# Nanobody mutations against a DUF3887 domain-containing protein

The nanobody covers a surface of the DUF3887 domain-containing protein built mainly from beta strands, with loops and a piece of helix at its margins. Aliphatic side chains and a phenylalanine lie there among acidic, basic and small polar residues.

Target sequence: MQTNTGQFRLRLLFNQQEQVVGYDLPDFVEPPEAVARNFVQALPKNQSLKARALLSPLLKTELFPQQVEQRWTTLQQRTGPFQQIVNVRNAGTEAGITLLLVEVRFRNADDSLFISLDGDNRITNVDFPENPRPN

Starting nanobody: QVQLVESGGGLVQAGGSLRLSCGASGTDSKIWFRGWYRQASGKQRELVASIVGPSVLIYADSVKGRFTISRDNAKNTVYLQMNSLKPEDTAVYYCKATVIEDEEPYDYWGQGTQVTVSS

The predicted pose of the binder on its target:
């Protein structure tokens, strides 16, 4: 464990006789900022499955294959290509949901994606900019 | 300046229904959170129901199946439909909104509306 930005969690799977029958891989509880950054970083690398893996189970059932890629591509038709993540900021938690603001620089616009995380640090909503402001 | 105006409270018999409304004015900014809290006499304020972002609905366990939160974005209004009301639902109900202005979250509260459920 490094500092207070992450923690490890190991989960063991038991049968009805309390015998270990499996385990989750060692899991590091990432800070909300890292989850949001990892999601957005996966988009320009065309790692749609990696990005989708960060979604809550409910959000996965609402997104069909390729919808993440399509929303990202559609956004860039207005903003130009991705250049860099400028900042990731935790804007607070309400009702157990945490809002992350991911500020992104594109060739023709600067804009923020709003990413909401549930209590398990899974993404429950991604709000792609619909009306970006040209720079 | 953002202002929240609640309406729809009142006195109702147990088993009855009420619909609360909360209209928001004074902003074109993204509203990330809209919700209802309540405070019974002598108790701490508690979350009742909320909409987080465009579609995440959160309910307190004590109201699930009886209360429904909804919104009308054209009117910038959020509603709380309260069915099968119980005396334990008696409280002042407050609307809350969190608005993102210039990438900073700001919280706004309504003045509250009394709901009284008689047995």
């Amino acid at each position: 464990m490094q500092t207070n930005t992450g923690q490890f969690r190991l989960r063991l799977l038991f049968n009805q006789q309390e015998q270990v029958v499996g385990y989750d891989l060692p899991d590091f509880v990432e800070p909300p900022e890292a989850v949001a950054r990892n999601f957005v970083q996966a988009l320009p690398k065309n790692q749609s499955l990696k990005a989708r893996a960060l979604l809550s189970p409910l959000l996965k059932t609402e997104l069909f294959p390729q919808q993440v890629e399509q929303r990202w591509t559609t956004l860039q038709q207005r903003t130009g290509p991705f250049q860099q993540i400028v900042n990731v900021r935790n804007a607070g938690t309400e009702a157990g949901i945490t809002l992350l603001l991911v500020e992104v620089r594109f060739r023709n616009a600067d804009d923020s994606l709003f990413i909401s995380l549930d209590g398990d640090n899974r993404i429950t909503n991604v709000d792609f900019p619909e009306n970006p402001r040209p720079n | 300046q953002v202002q929240l105006v609640e309406s729809g409270g009142g006195l109702v018999q147990a088993g009855g229904s009420l619909r609360l409304s909360c209209g928001a004015s004074g902003t074109d900014s993204k509203i990330w959170f809209r919700g209802w809290y309540r405070q019974a006499s002598g108790k701490q304020r508690e979350l009742v129901a909320s909409i987080v972002g465009p579609s995440v609905l959160i309910y307190a366990d004590s109201v699930k199946g009886r209360f429904t939160i909804s919104r009308d974005n054209a009117k910038n209004t959020v509603y709380l439909q309260m069915n099968s009301l119980k005396p334990e639902d008696t409280a002042v109900y407050y609307c809350k909104a969190t608005v993102i202005e210039d990438e900073e979250p700001y919280d706004y509260w309504g003045q509250g509306t009394q709901v009284t459920v008689s047995s």

All structures here are computed, and every statement about binding is a prediction drawn from a modelled interface, not a measurement. Numbering runs sequentially along each chain and follows no antibody scheme. Each mutant is made from and compared with the template, the best design so far, and mutations are always in the binder.

Mutant 1. Lys96Thr replaces a CDR3 lysine that lies against target Glu94 and forms a salt bridge with it. The mutation is predicted to destabilize the complex and is dropped. The mutant cannot be placed reliably on the target, so its contacts are unknown, but losing the charge pair is a plausible cause.

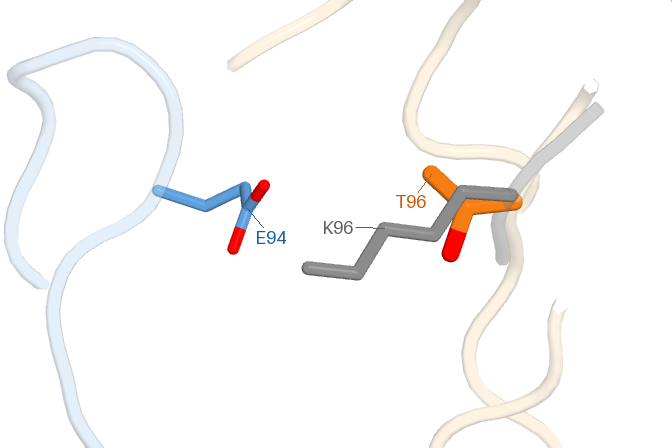
Lys96Thr near target Glu94, with the mutant laid onto the template's pose, the old side chain in gray, the new one in orange and the target in blue. In every panel, a dashed line is a polar contact in that particular model; the text follows the consensus of the predictions, so the two can differ.

Mutant 2. Glu103Gln changes a CDR3 residue that hydrogen-bonds to target Ser112 and, through the backbone, to target Arg89, while sitting near the target's own Glu103. The mutant is predicted to bind more tightly and becomes the template. Glutamine keeps both bonds, so the gain probably comes from removing repulsion between two acids.

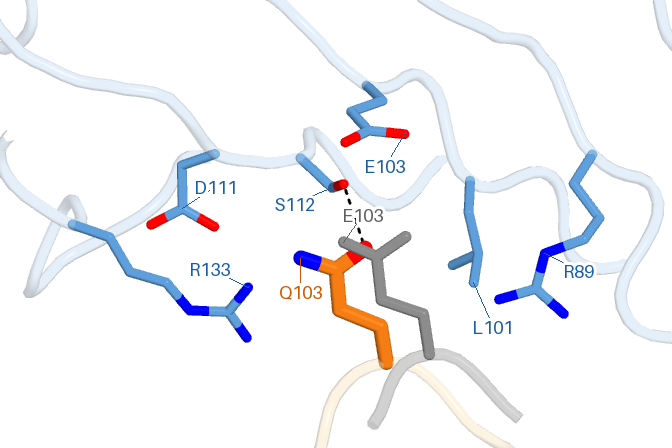
Binder Glu103Gln among target Arg89, Glu103 and Ser112.

Mutant 3. Gly53Ser adds a side chain in CDR2, where glycine only grazes target Asn125. The modelled interaction gets stronger, and Ser53 is kept. The pose shifts, and serine rests against Asn125 in place of binder Pro54. A small polar group may fit this amide better, though the shift makes the cause uncertain.

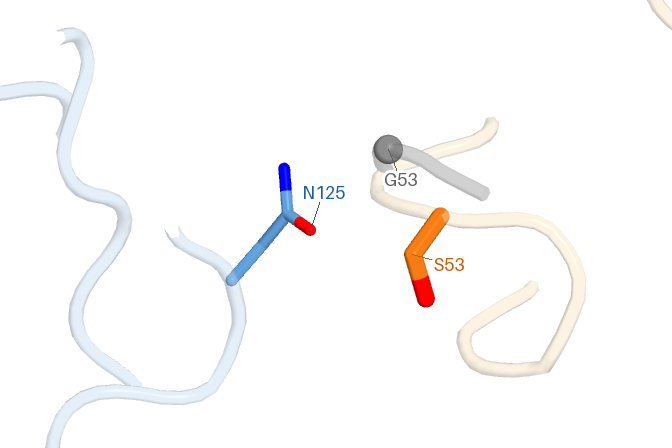
Gly53Ser beside target Asn125.

Mutant 4. Ser55Tyr enlarges a CDR2 residue that hydrogen-bonds to target Glu62. Binding is predicted to be weaker, so the template stands. The tyrosine leans on Glu62 without that bond, and this packing alone apparently does not repay the loss.

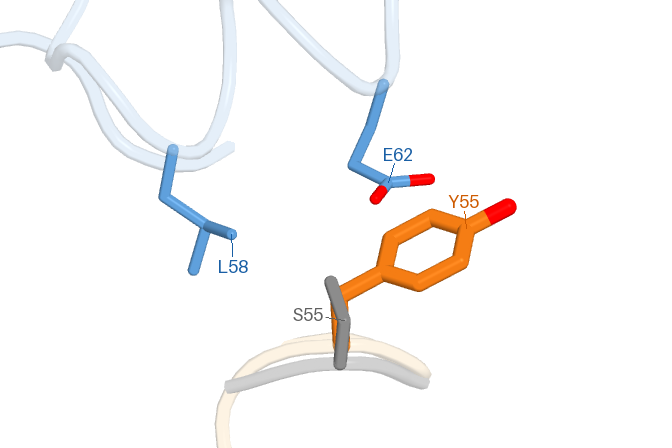
Ser55Tyr with target Leu58 and Glu62.

Mutant 5. Thr98Ile alters a CDR3 residue in marginal contact with target Ala91. It is predicted to stabilize the complex and is carried forward. In a shifted pose, isoleucine sits against target Glu94. The larger nonpolar side chain probably helps by covering the carbon stem of that glutamate.

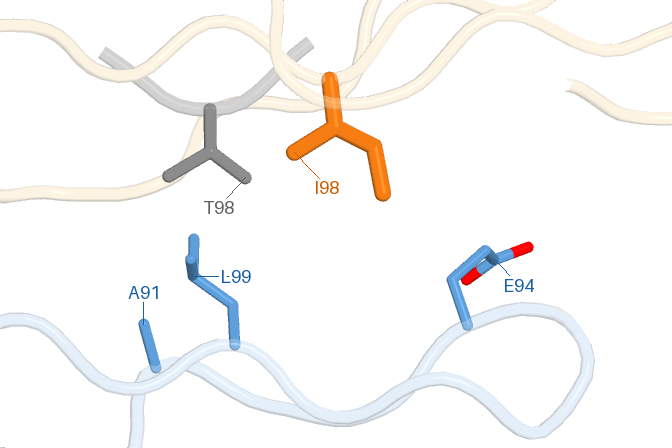
Thr98Ile with target Ala91, Glu94 and Leu99.

Mutant 6. Pro105Phe replaces the CDR3 proline resting on target Ala91. The modelled interaction gets far weaker, and proline stays. Phenylalanine contacts target Arg89 and Leu101 and makes a backbone hydrogen bond to Arg89, but the nanobody now sits differently. The compact, rigid proline may support a loop shape that the earlier pose needs.

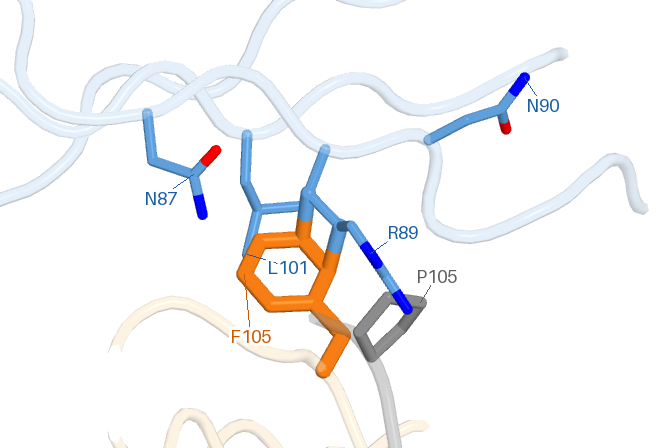
Pro105Phe near target Arg89 and Leu101, with the template laid onto the new pose.

Mutant 7. Phe33Ser removes a CDR1 ring that covers target Glu94 and Ala95. The mutant is predicted to bind more weakly and is set aside. Serine hardly reaches Glu94. Binder Gln103 gains a hydrogen bond to target Asp111, but binder Lys30, Ile58 and Ile100 lose their packing with target Phe114, Ile97 and Leu99, respectively. Removing the ring with no other change seems to loosen the wider interface.

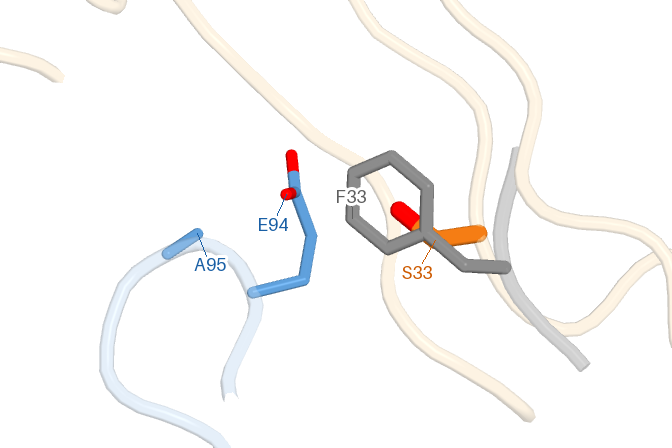
Phe33Ser beside target Glu94 and Ala95.

Mutant 8. Phe33Tyr + Ser50Val + Ile58Tyr changes the same ring and two CDR2 residues: Ser50 brushes target Ala95, and Ile58 lies against target Ile97. The combination is predicted to destabilize the complex greatly and is dropped. Tyr33 keeps the ring's contacts, Val50 only skims Ala95 and Ile97, and Tyr58 finds no steady partner. Lost packing at position 58 may contribute, but no mutation is isolated.

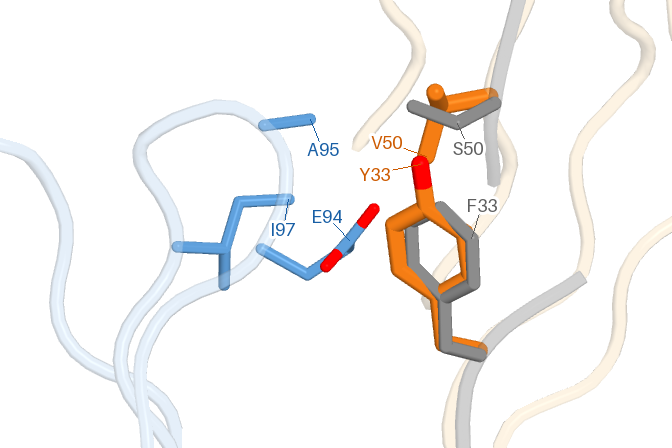
Phe33Tyr + Ser50Val with target Glu94, Ala95 and Ile97.

Mutant 9. Ile100Lys puts a charge in CDR3 where isoleucine meets target Leu99, Leu101 and Phe114. Predicted binding is much weaker, and Ile100 stays. Lysine retains only Phe114. Binder Trp32 trades target Ile97 for Phe114, Asn125 and Asp127, while binder Lys30 and Val56 also lose packing. This hydrophobic patch probably cannot compensate a charged amine for the water it gives up.

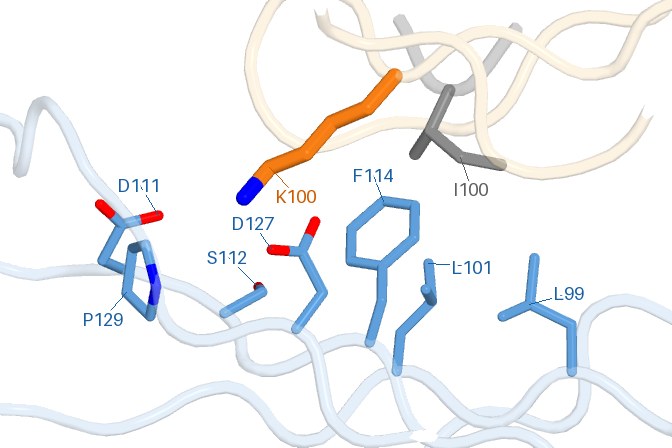
Ile100Lys facing target Leu99, Leu101 and Phe114.

Mutant 10. Ile98Lys replaces the isoleucine lying against target Glu94. The modelled interaction gets weaker, leaving the template unchanged. Lysine keeps the packing and adds a salt bridge, yet binder Phe33 leaves target Ala95, binder Val56 leaves target Ile97, and binder Pro54 replaces Ser53 against target Asn125. Since binder Lys96 already pairs with Glu94, a second positive charge may add too little to cover these losses.

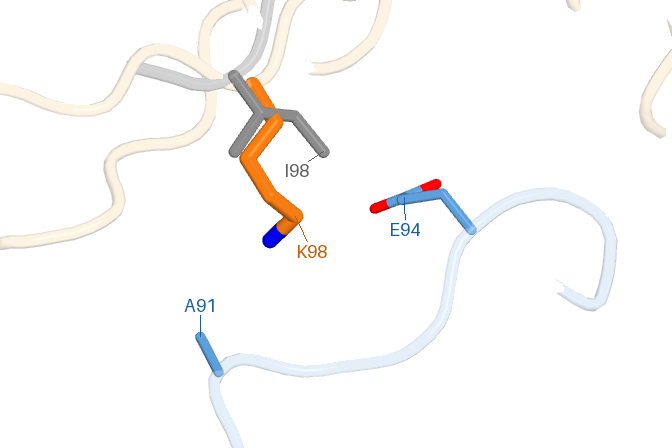
Ile98Lys with target Ala91 and Glu94.

Mutant 11. Trp32Tyr + Ser53Glu + Glu104Ser spans all three CDRs. Trp32 contacts target Glu94, Ile97, Thr98 and Leu99 and hydrogen-bonds to target Ser116; Ser53 rests on target Asn125; Glu104 forms a salt bridge with target Arg89. The mutant is predicted to bind far more weakly and is discarded. Tyr32 holds only Leu99 and Ser116, Glu53 scarcely meets Asn125, and Ser104 loses the salt bridge. New hydrogen bonds to target Asp111 and Arg133 apparently cannot offset these losses, whose separate costs are unresolved here.

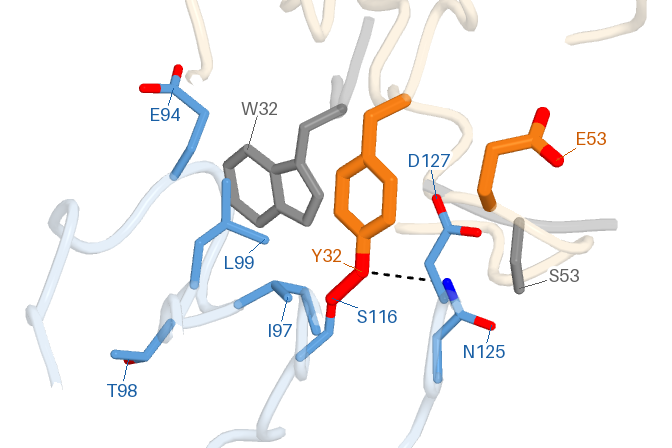
Trp32Tyr + Ser53Glu with target Ile97, Leu99, Ser116 and Asn125.

Mutant 12. Phe33Ala + Ser50Ile + Gln103Asp changes the ring over target Glu94 and Ala95, the serine near Ala95, and the glutamine bonded to target Arg89 and Ser112. The modelled interaction is essentially unchanged, and the template is retained. Ala33 has no lasting contact, while Ile50 reaches Ala95. Asp103 keeps both bonds, touches target Leu101 and forms a salt bridge with target Arg133. These gains may balance the missing ring.

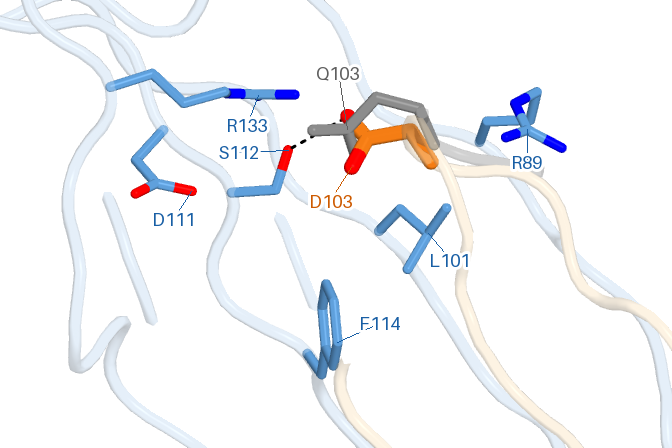
Gln103Asp among target Arg89, Leu101, Ser112 and Arg133.

Mutant 13. Trp32Tyr alone replaces the CDR1 indole that spans target Glu94, Ile97, Thr98 and Leu99 and bonds to target Ser116. It is predicted to destabilize the complex severely, so Trp32 stays. Tyrosine still hydrogen-bonds to Ser116 and contacts target Leu99 and Phe114, but gives up the other packing, and binder Ile100 loses Leu99. The breadth of the indole therefore seems to matter, and this mutation could explain much of mutant 11.

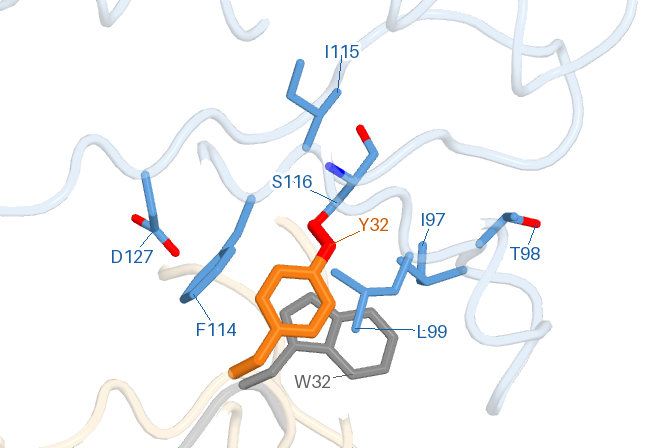
Trp32Tyr with target Ile97, Thr98, Leu99, Phe114 and Ser116.

Mutant 14. Ser55Tyr + Val56Gly + Gln103Tyr alters CDR2 and CDR3. Ser55 bonds to target Glu62, Val56 lies against target Ile97 and Thr124, and Gln103 bonds to target Arg89 and Ser112. The mutant is predicted to bind more tightly and becomes the template. Tyr55 covers target Leu58, Leu59 and Glu62 and makes a backbone hydrogen bond to Thr124. Gly56 makes little contact, but binder Ser53 now bonds to the Thr124 backbone. Tyr103 keeps the Arg89 bond, hydrogen-bonds to target Asp111 and Arg133, and packs against target Ser112, Phe114 and Arg133. Ser55Tyr alone is unfavorable on an earlier template, so glycine may let the loop seat the ring differently, or Tyr103 may supply the gain. The credit belongs to the set.

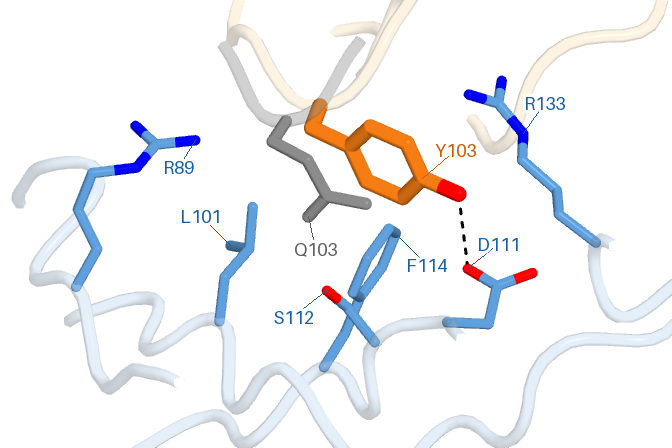
Gln103Tyr among target Arg89, Asp111, Ser112, Phe114 and Arg133.

Mutant 15. Ser53Glu replaces the serine that bonds to the backbone of target Thr124 and rests on target Asn125. The modelled interaction weakens, and serine is kept. Glu53 makes a backbone hydrogen bond to Asn125, but positions 53 and 55 both lose their bonds to Thr124. Binder Asp102 also loses its salt bridge, and Tyr103 its hydrogen bond, to target Arg133. The longer, charged side chain probably fits poorly and disturbs how the nanobody sits.

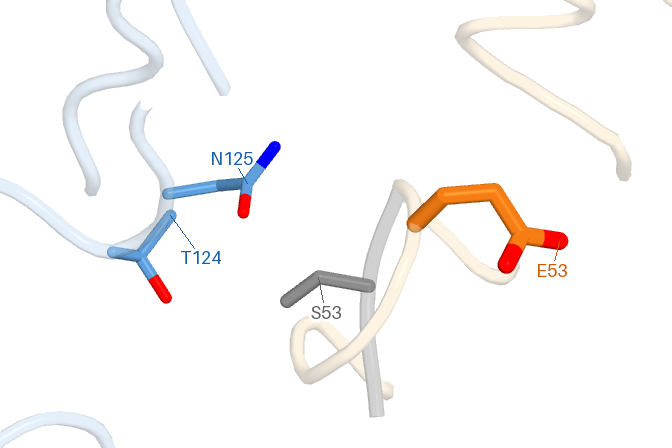
Ser53Glu beside target Thr124 and Asn125.

Mutant 16. Glu104Gln neutralizes the CDR3 acid paired with target Arg89. Predicted binding stays about the same, and the template stands. Glutamine only grazes Arg89, suggesting that the salt bridge adds little, perhaps because water competes for both charges.

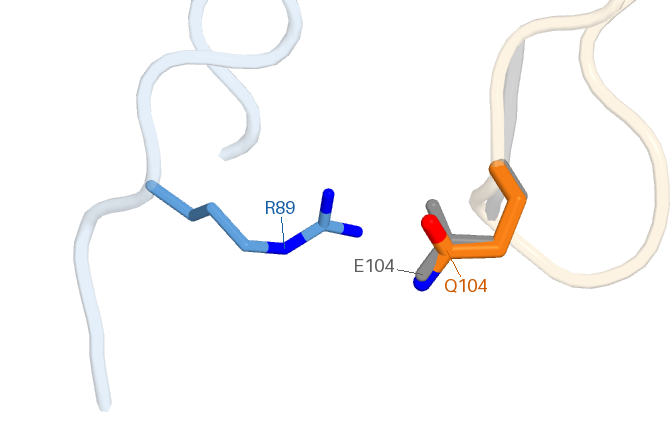
Glu104Gln beside target Arg89.

The best design is mutant 14, which differs from the start by Gly53Ser + Ser55Tyr + Val56Gly + Thr98Ile + Glu103Tyr. It is predicted to bind far more tightly than the starting nanobody, with a confidently modelled interface.

Final nanobody: QVQLVESGGGLVQAGGSLRLSCGASGTDSKIWFRGWYRQASGKQRELVASIVSPYGLIYADSVKGRFTISRDNAKNTVYLQMNSLKPEDTAVYYCKAIVIEDYEPYDYWGQGTQVTVSS

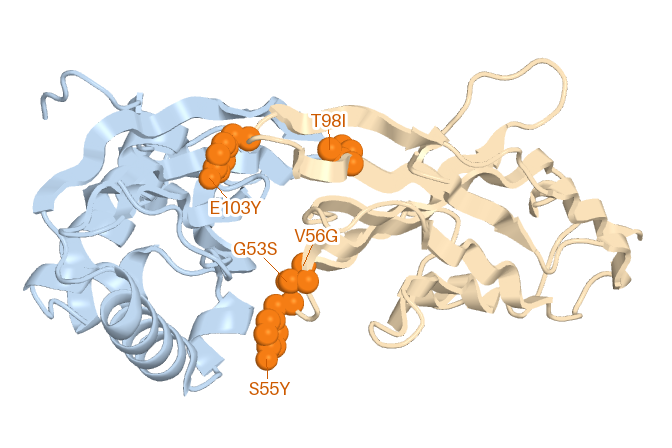
The whole final complex, with the target in pale blue, the binder in pale orange and the side chains that differ from the start as orange spheres.

The predictions favor a binder that covers the target's hydrophobic strand residues, with a broad Trp32 over target Ile97 and Leu99 and a nonpolar Ile100 against target Leu99 and Phe114. Around target Glu94, they favor one positive partner, binder Lys96, supported by packing from Phe33 and Ile98. In CDR2, a small polar Ser53 suits target Thr124 and Asn125. At binder position 103, neutral glutamine is preferred to glutamate, although an aspartate that reaches target Arg133 is tolerated in combination. Tyr55, Gly56 and Tyr103 are supported only as a group, and the charge at 104 appears dispensable.

The predictions argue most strongly against tyrosine at binder position 32, lysine at 100, phenylalanine in place of Pro105, and the combined changes at 33, 50 and 58. They also disfavor removing Lys96, replacing Phe33 with serine alone, and putting lysine at 98 or glutamate at 53. An added salt bridge or hydrogen bond is not expected to help when it costs the packing around it.